Side-chain substitutions in a minibinder against a bacterial HIT domain protein

The target was a bacterial HIT domain-containing protein, and its sequence here may represent a single domain. The binding site was largely helical, with hydrophobic side chains lying among lysines and arginines, and it extended into neighbouring loops.

Target sequence: MSESRFSEIINGDRENEQIVFENNKFIVLTDRYRKTSVGSICLVIPKKHRQNLLELTESESKEIIPIINLISKSMQKAYKCNGIRVWTAVNKEAGQSIFHCHVHILPCKSIKDRLIANFPGIYDLKRLVTGKRELSKSLNYRLAEKLRIEINTYAQHNL

Starting minibinder, 89 residues: MLFDDLDDSEFERLSAIQRDIMAYLRRQAAEEGYYDPAQNRAYIDTDDEDERLARLARIKAAMAERYSDSPQRAADFDLFIALLRNDPD

Co-folded model of the target and the binder:
């Protein structure tokens, strides 16, 4: 997802089907291009432009972990999986390609879901082989909706 | 799912295939003047159908040559392509 896409969503494209959670400082999107074997991958993104994880303020740093936990527990329920992988890259040397901070959350049912996420370029290669760039809109919508339902349930119970 | 049915040995063999393809693509991108991550992504992620098919054909030709002395690696490459093609989403 390009820098301009994050900016569009943050600055006004609020009808985007990718949004599963939002508060004053953060937005959480589903990945349009990739999923795991069981569900949507999510990106946790600060609304303020921070280049990477190391640029988060103390306040943002305090808030991001509870959000990651909320999304992760919601994925476990929505997608019936036990494993969750969380990662972010800092700078190009670690593989960062979009210089707006984003933390990936992956729902994992088996060790092979973990290795798909460590398989750089696999979805780019899939696009070369098949010509399909985006997940089907109906599949993405269904996976995101299952997740939204659980996010709303957990948010209510954590108040 | 793309890799759900692979055992650990199969996964490692297909991971090696993926690494070989990525090494080839990085070299081709550098030879064509792509020096940054955005340009490397644009090299392998194109909306032009003719260019997509041409890049796929070049990858297949390069791997066929690389694996010419290894029927198992050639078969692993074919399996890797089939898995990507047949993923339901």
């Amino acid at each position: 997802m390009s820098e301009s896409r994050f900016s569009e969503i943050i600055n006004g494209d609020r009808e985007n089907e990718q949004i599963v959670f939002e508060n004053n400082k953060f937005i959480v999107l589903t990945d349009r291009y990739r999923k795991t074997s069981v569900g949507s991958i999510c990106l946790v993104i600060p609304k303020k432009h921070r280049q990477n994880l190391l640029e988060l303020t103390e306040s943002e740093s305090k808030e991001i972990i509870p959000i990651i936990n909320l999304i992760s527990k919601s994925m476990q329920k929505a997608y019936k999986c036990n494993g969750i992988r969380v990662w972010t890259a800092v700078n190009k040397e670690a593989g960062q390609s979009i210089f707006h901070c984003h933390v990936h959350i992956l729902p994992c049912k088996s060790i092979k879901d973990r290795l798909i996420a460590n398989f750089p370029g696999i979805y780019d290669l899939k696009r070369l082989v098949t010509g399909k760039r985006e997940l089907s809109k109906s599949l993405n919508y269904r996976l995101a909706e299952k997740l939204r339902i659980e996010i709303n349930t957990y948010a209510q119970h954590n108040l | 799912m793309l890799f759900d049915d692979l055992d650990d040995s199969e996964f490692e063999r297909l991971s090696a295939i993926q690494r070989d393809i990525m090494a080839y693509l990085r070299r081709q991108a550098a030879e064509e003047g792509y020096y940054d991550p955005a340009q490397n992504r644009a090299y392998i992620d194109t909306d032009d159908e003719d260019e997509r098919l041409a890049r796929l054909a070049r990858i297949k030709a390069a791997m066929a040559e690389r694996y010419s002395d290894s029927p198992q690696r050639a078969a692993d490459f074919d399996l890797f392509i089939a898995l990507l093609r047949n993923d339901p989403d």

In the starting design, binder helix 1 lay against target Leu115, Phe119, Ile122 and Leu125. Helices 2 and 3 together covered the target from Ile122 to Gly131, and binder loops supplied salt bridges. All structures and outcomes described here were computed predictions, not laboratory measurements. Each variant was compared with the baseline, meaning the best design up to that point.

Variant 1. Binder Leu84 to Tyr changed a helix 3 residue that rested against target Ile122, Leu125, Lys126 and Val129. Predicted binding was reduced, and leucine stayed. The tyrosine reached the same residues, so the contacts alone did not explain the loss. Its larger ring and polar hydroxyl may have fitted this mostly aliphatic surface less well.

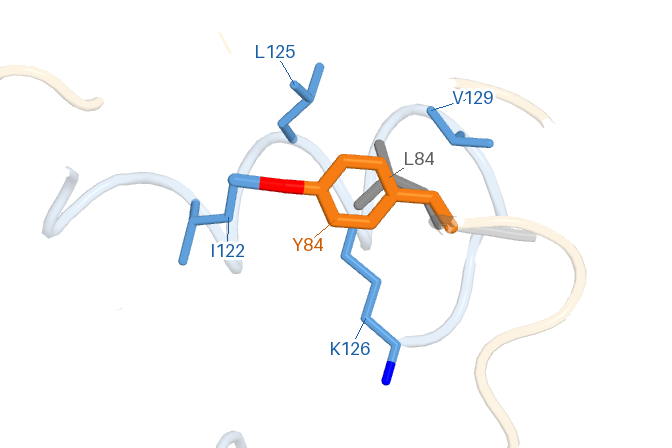
Binder Leu84 (gray) to Tyr (orange), with target Ile122, Leu125, Lys126 and Val129 in blue. Only one of the repeated predictions is pictured each time, with dashes for its possible hydrogen bonds; the discussion ignores those that don't recur across predictions.

Variant 2. Binder Asp45 to Asn removed the charge from a loop residue that formed salt bridges with target Arg127 and Arg133. Predicted binding was unchanged, and the baseline stood. The asparagine touched target Arg127 and hydrogen-bonded to the backbone of Asp124 and Leu128, which plausibly made up for the lost charge pairing.

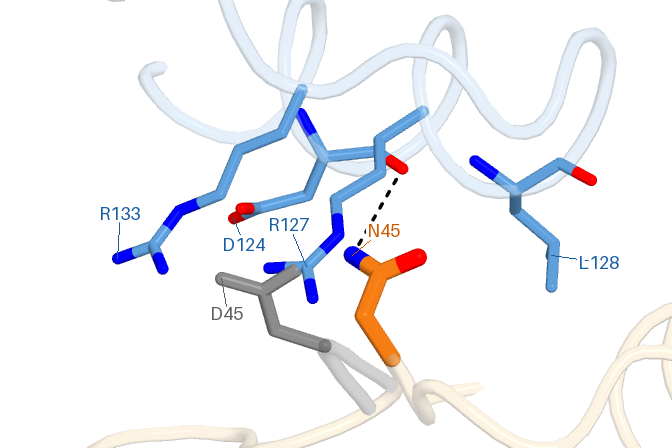
Binder Asp45 to Asn, with target Asp124, Arg127, Leu128 and Arg133.

Variant 3. Binder Ile44 to Trp enlarged a loop residue lying against target Asp124. The variant scored level with the baseline and was not kept. The tryptophan retained that contact, and both it and binder Met22 reached target Pro120. However, binder Gln18 left target Phe119 and binder Arg41 lost its salt bridge to Asp124, so gains and losses may have cancelled.

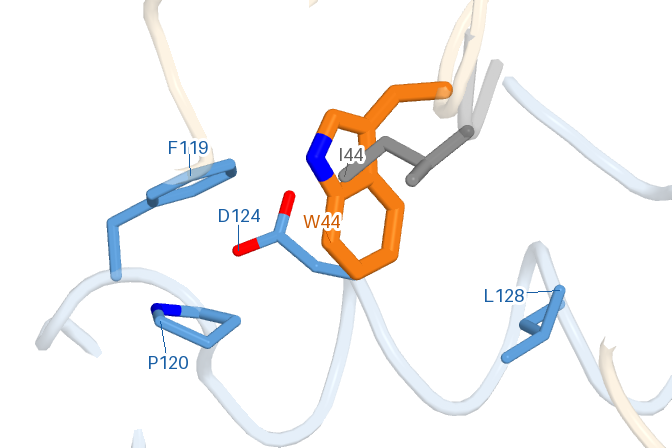
Binder Ile44 to Trp, with target Phe119, Pro120, Asp124 and Leu128.

Variant 4. Binder Leu14 to Glu put a charge at a helix 1 position that had no consistent contact with the target. It scored below the baseline and was dropped. The variant could not be placed reliably, leaving its contacts unknown. One possibility is that the leucine supported the binder's own hydrophobic packing, where a carboxylate would be costly.

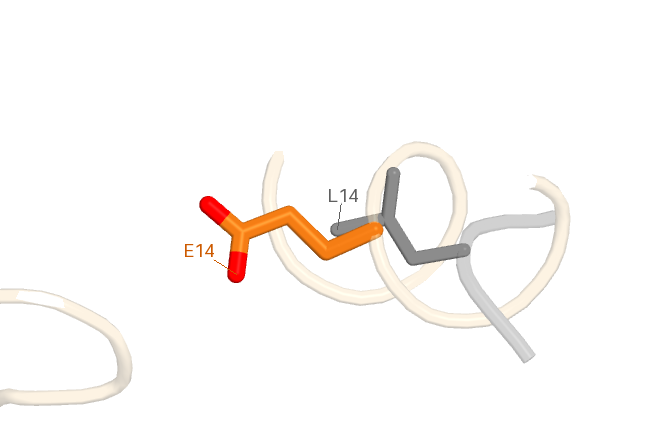
Binder Leu14 to Glu, with no target residue near enough to be drawn.

Variant 5. Binder Asp7 to Lys reversed the charge of a loop residue with no regular target partner. Predicted affinity stayed about the same, and aspartate remained. The lysine only grazed target Ile111. Binder Asp87 gained a backbone hydrogen bond to target Lys126, and binder Asp89 exchanged contact with target Leu139 for a salt bridge to Lys35. Binder Asp45 and Asp47 lost their bridges to target Arg133, perhaps offsetting those gains.

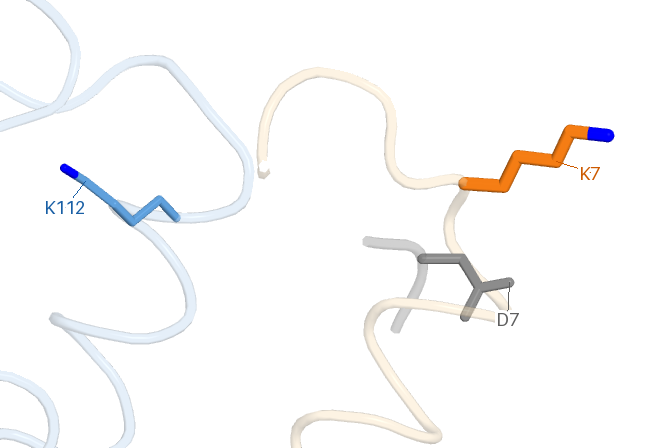
Binder Asp7 to Lys, with target Lys112.

Variant 6. Binder Arg52 to Ser shortened a helix 2 residue that hydrogen-bonded to the backbone of target Leu128 and Val129 and leaned on Leu128 and Gly131. The substitution was expected to reduce affinity, so arginine stayed. No dependable bound arrangement emerged. Serine was probably too short to replace an arginine reaching backbone carbonyls near the end of a target helix.

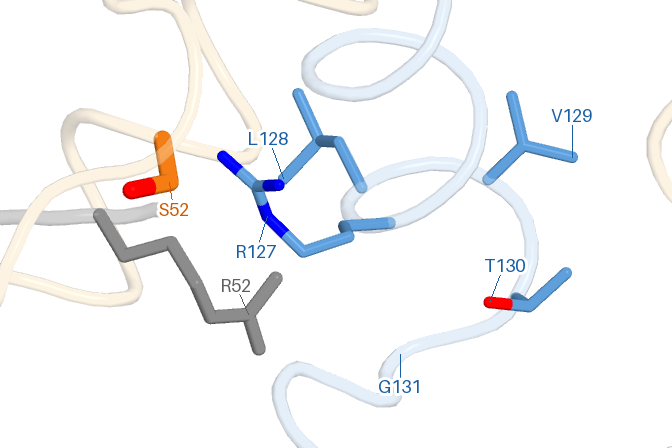
Binder Arg52 to Ser, with the target stretch from Arg127 to Gly131.

Variant 7. Binder Glu51 to Ala trimmed a helix 2 residue that made no lasting target contact. Predicted binding was unchanged, and the substitution was set aside. The alanine did not engage the target either, suggesting that this side chain mattered little to the interface despite sitting next to binder Arg52.

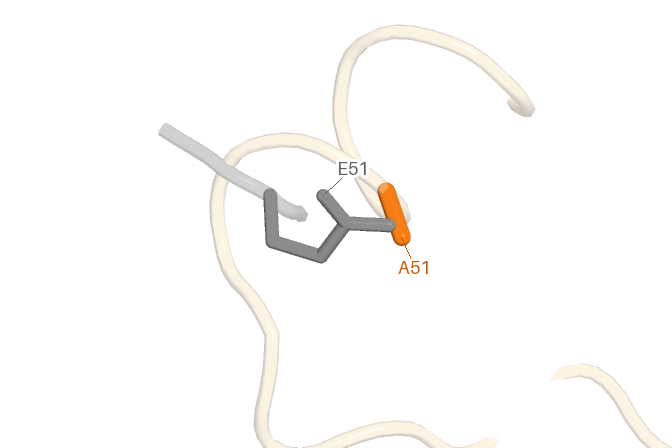
Binder Glu51 to Ala, with no target residue within drawing range.

Variant 8. Binder Leu25 to Ala cut back a helix 1 residue that only brushed target Leu125. The variant scored on a par with the baseline, which was retained. The alanine had no stable target contact, while binder Ile44 met target Leu125 and binder Leu56 met target Leu128. The original contact was apparently marginal or easily replaced.

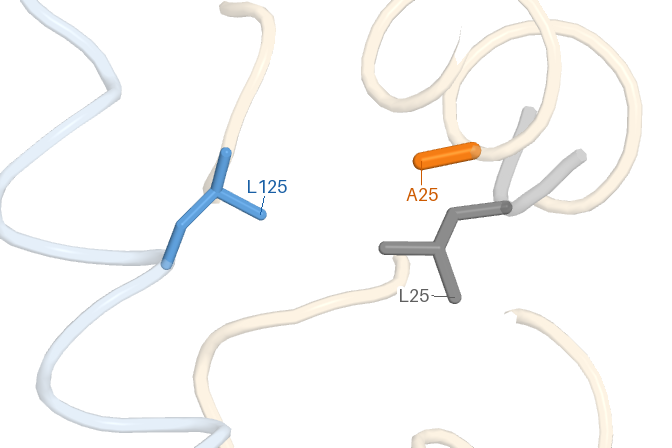
Binder Leu25 to Ala, with target Leu125.

Variant 9. Binder Ile21 to Trp placed a large aromatic group where helix 1 touched target Leu125. No change in affinity was predicted, and isoleucine stayed. The tryptophan spanned target Leu125 and Val129, binder Leu56 gained target Leu128, and binder Asp89 lost target Leu139. There seemed to be room for the ring, but no net benefit from filling it.

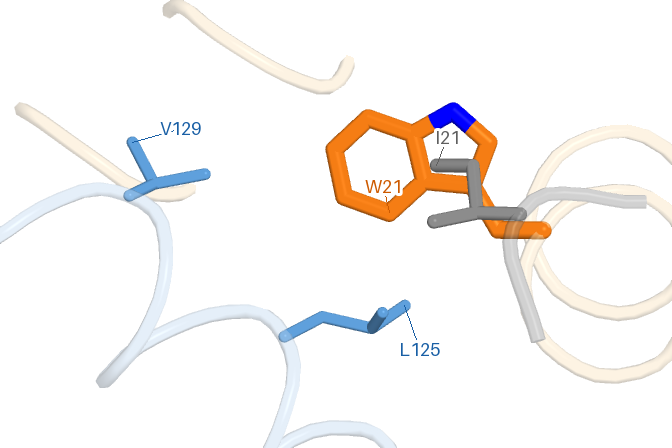
Binder Ile21 to Trp, with target Leu125 and Val129.

Variant 10. Binder Met22 to Phe replaced a flexible helix 1 side chain that also sat against target Leu125. It scored about the same as the baseline and was not adopted. The ring kept Leu125 and added target Gly121, while the binder lost its salt bridges to target Arg133 and its contact with Leu139. Either hydrophobic residue appeared adequate here.

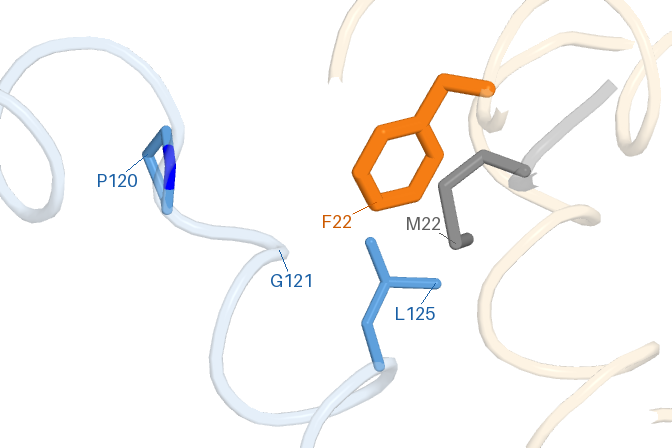
Binder Met22 to Phe, with target Pro120, Gly121 and Leu125.

Variant 11. Binder Asp8 to Glu lengthened an acidic helix 1 residue that had no persistent target contact. Predicted binding was improved, and this variant became the baseline. The glutamate formed a salt bridge with target Arg114, probably because its extra methylene brought the charge within reach. Elsewhere, binder Gln18 hydrogen-bonded to the backbone of target Leu115, binder Ala38 met target Ser97, and a backbone hydrogen bond to target Lys126 shifted from binder Asp89 to Asp87.

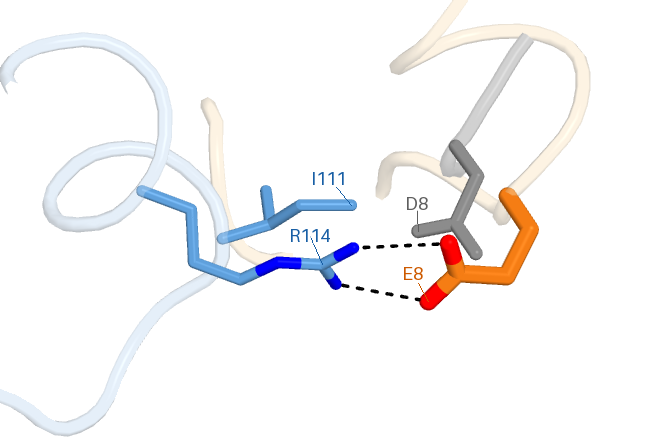
Binder Asp8 to Glu, with target Ile111 and Arg114.

Variant 12. Binder Leu6 to Arg introduced a charge at a loop position that touched target Ile111 in the new baseline. Predicted binding was unchanged, and leucine was retained. The arginine found no steady partner, binder Phe3 left target Lys112 and Leu115, and binder Asp4 lost its hydrogen bond to target Ser110. Compensation may have come from binder Leu14 meeting Leu115 and the backbone of binder Leu83 hydrogen-bonding to Lys112.

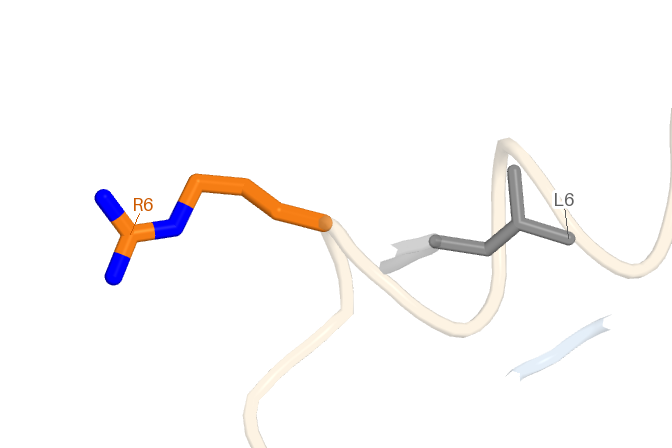
Binder Leu6 to Arg, with the old binder laid onto the new pose and no target residue close enough to draw.

Variant 13. Binder Arg41 to Thr shortened a loop residue that lay against target Asp124 and formed a salt bridge with it, close to the like charge of target Arg34. The variant scored below the baseline and was discarded. The threonine made no consistent target contact. Binder Gln18, Met22 and Ala38 also lost their respective contacts with target Leu115, Phe119 and Ser97. Since variant 3 had lost the salt bridge without penalty, this wider loosening may have contributed.

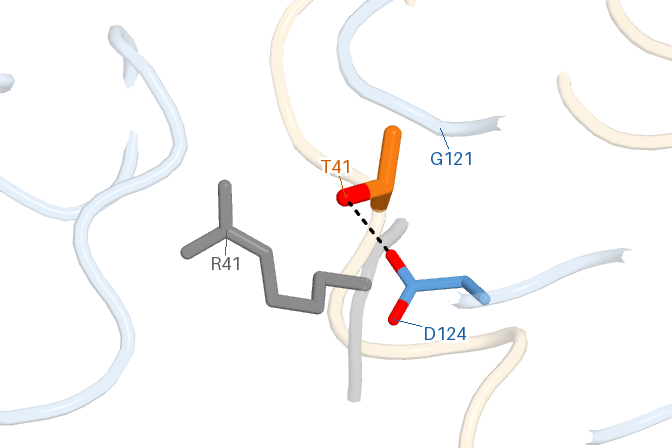
Binder Arg41 to Thr near target Gly121 and Asp124, with the old binder laid onto the new pose.

Variant 14. Binder Asp45 to Asn was tried again, now alongside Glu8. The aspartate paired with target Arg127 and Arg133 but sat near the negative charge of target Asp124. The variant scored level with the baseline and was not kept. As before, asparagine touched Arg127 and hydrogen-bonded to the target backbone at Asp124 and Leu128. Binder Asp47 picked up a bridge to Arg127, while binder Phe3 and Asp4 lost contacts. The exchange again appeared roughly even.

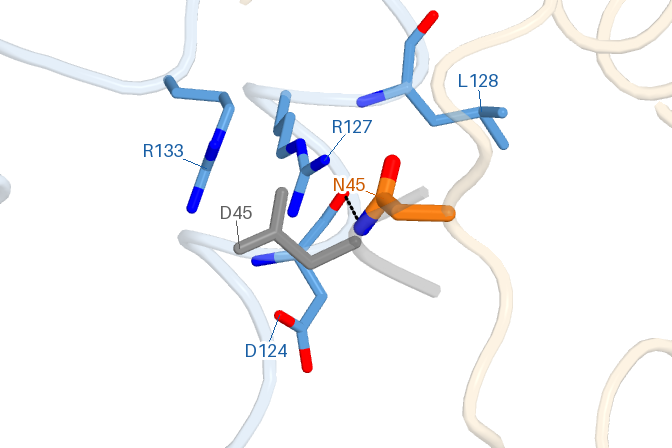
Binder Asp45 to Asn, shown among target Asp124, Arg127, Leu128 and Arg133.

Variant 15. Binder Gln18 to Ile replaced a helix 1 amide that hydrogen-bonded to the backbone of target Leu115. The substitution was expected to enhance affinity greatly, and it joined Glu8 in the baseline. The isoleucine settled against target Phe119. Binder Leu6 took over from Phe3 at target Lys112 and Leu115, binder Leu14 also reached Leu115, and binder Asp4 lost its bond to target Ser110. A nonpolar side chain probably suited this hydrophobic patch better than an amide, which must shed bound water on burial.

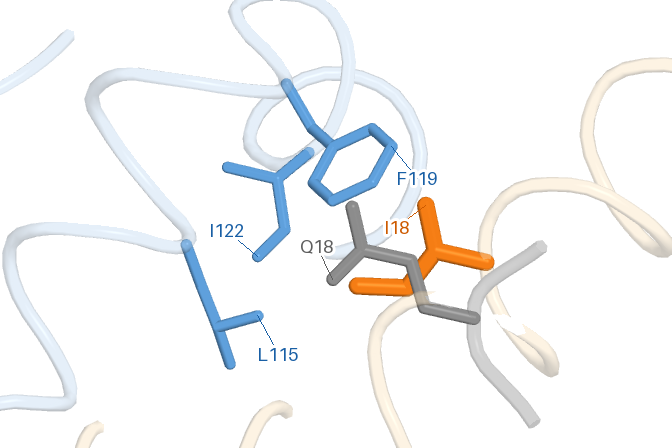
Binder Gln18 to Ile, with target Leu115, Phe119 and Ile122.

Variant 16. Binder Asp5 to His altered a loop residue that touched target Ser110 and Ile111 and hydrogen-bonded to the backbone of Ile111 and Lys112. Predicted binding was unchanged, and aspartate stayed. The histidine held no regular contact, but binder Phe3 returned to Lys112 and the backbone of binder Pro88 bonded to target Lys126. Binder Asp89 traded its bridge with target Lys35 for a hydrogen bond to the backbone of Ser136. The binder's ends seemed able to compensate by rearranging.

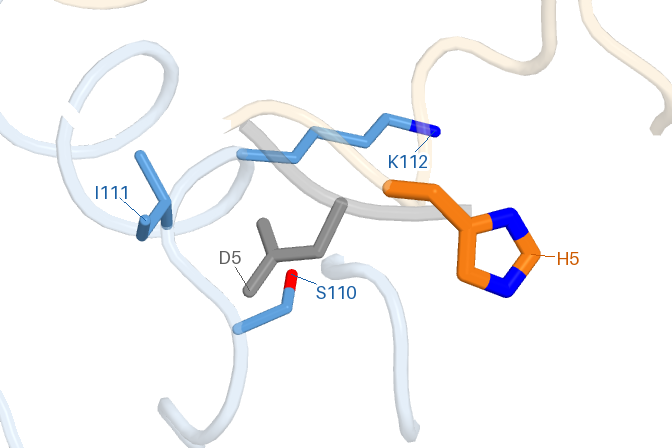
Binder Asp5 to His, with target Ser110, Ile111 and Lys112.

Variant 17. Binder Gln39 to Asn shortened a loop residue that skimmed target Gln96 and Ser97. It scored about even with the baseline and was not carried forward. The asparagine still brushed Ser97, binder Ala38 and Arg41 gained contact with target Lys92 and Asp124 respectively, and binder Asp89 lost its bridge to target Lys35. A conservative change at the rim probably had little to disturb.

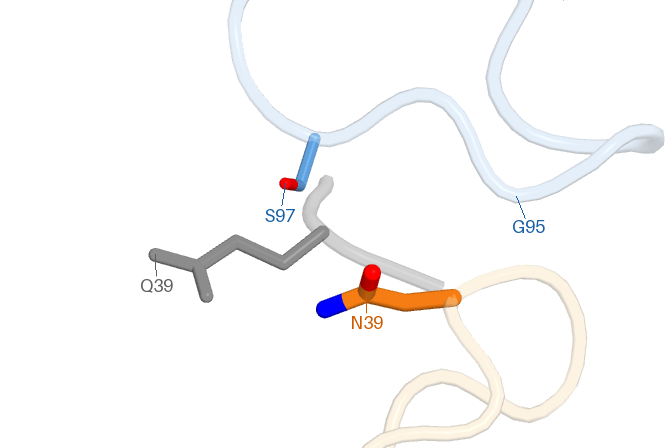
Binder Gln39 to Asn near target Gly95 and Ser97, with the old binder laid onto the new pose.

The best design overall was variant 15, carrying Asp8 to Glu and Gln18 to Ile. It scored far above the starting design, and its interface was predicted with confidence.

Final sequence: MLFDDLDESEFERLSAIIRDIMAYLRRQAAEEGYYDPAQNRAYIDTDDEDERLARLARIKAAMAERYSDSPQRAADFDLFIALLRNDPD

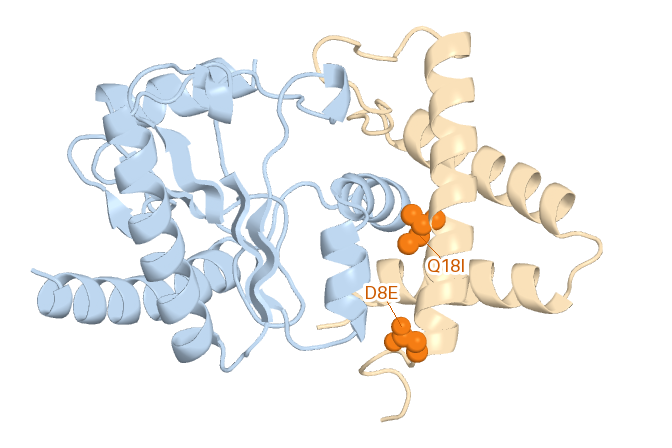
The final complex, with the target pale blue, the binder pale orange, and binder Glu8 and Ile18 as orange spheres.

The predictions favored a hydrophobic binder face bordered by long charged side chains. On helix 1, the largest gain came from isoleucine at position 18 against target Phe119, and a further gain from glutamate at position 8, long enough to reach target Arg114. Binder Leu6, Phe11 and Leu14 covered the patch around target Leu115, while binder Ile21, Met22, Phe80, Ile81 and Leu84 covered the region around target Leu125 and Val129, although positions 11, 80 and 81 were never varied. Arginine was preferred to a short polar residue both at binder position 41, facing target Asp124, and at position 52, facing the target backbone at Leu128 and Val129.

The predictions argued against shortening those arginines in that way, against tyrosine at binder position 84, and against glutamate at position 14, even when that position seemed to lie outside the interface. Larger aromatic residues at binder positions 21, 22 and 44 added contacts without improving predicted binding, and the substitutions tried at 5, 6, 7, 25, 39, 45 and 51 made little difference. Matching a side chain's polarity and reach to the facing target surface appeared to matter more than adding bulk.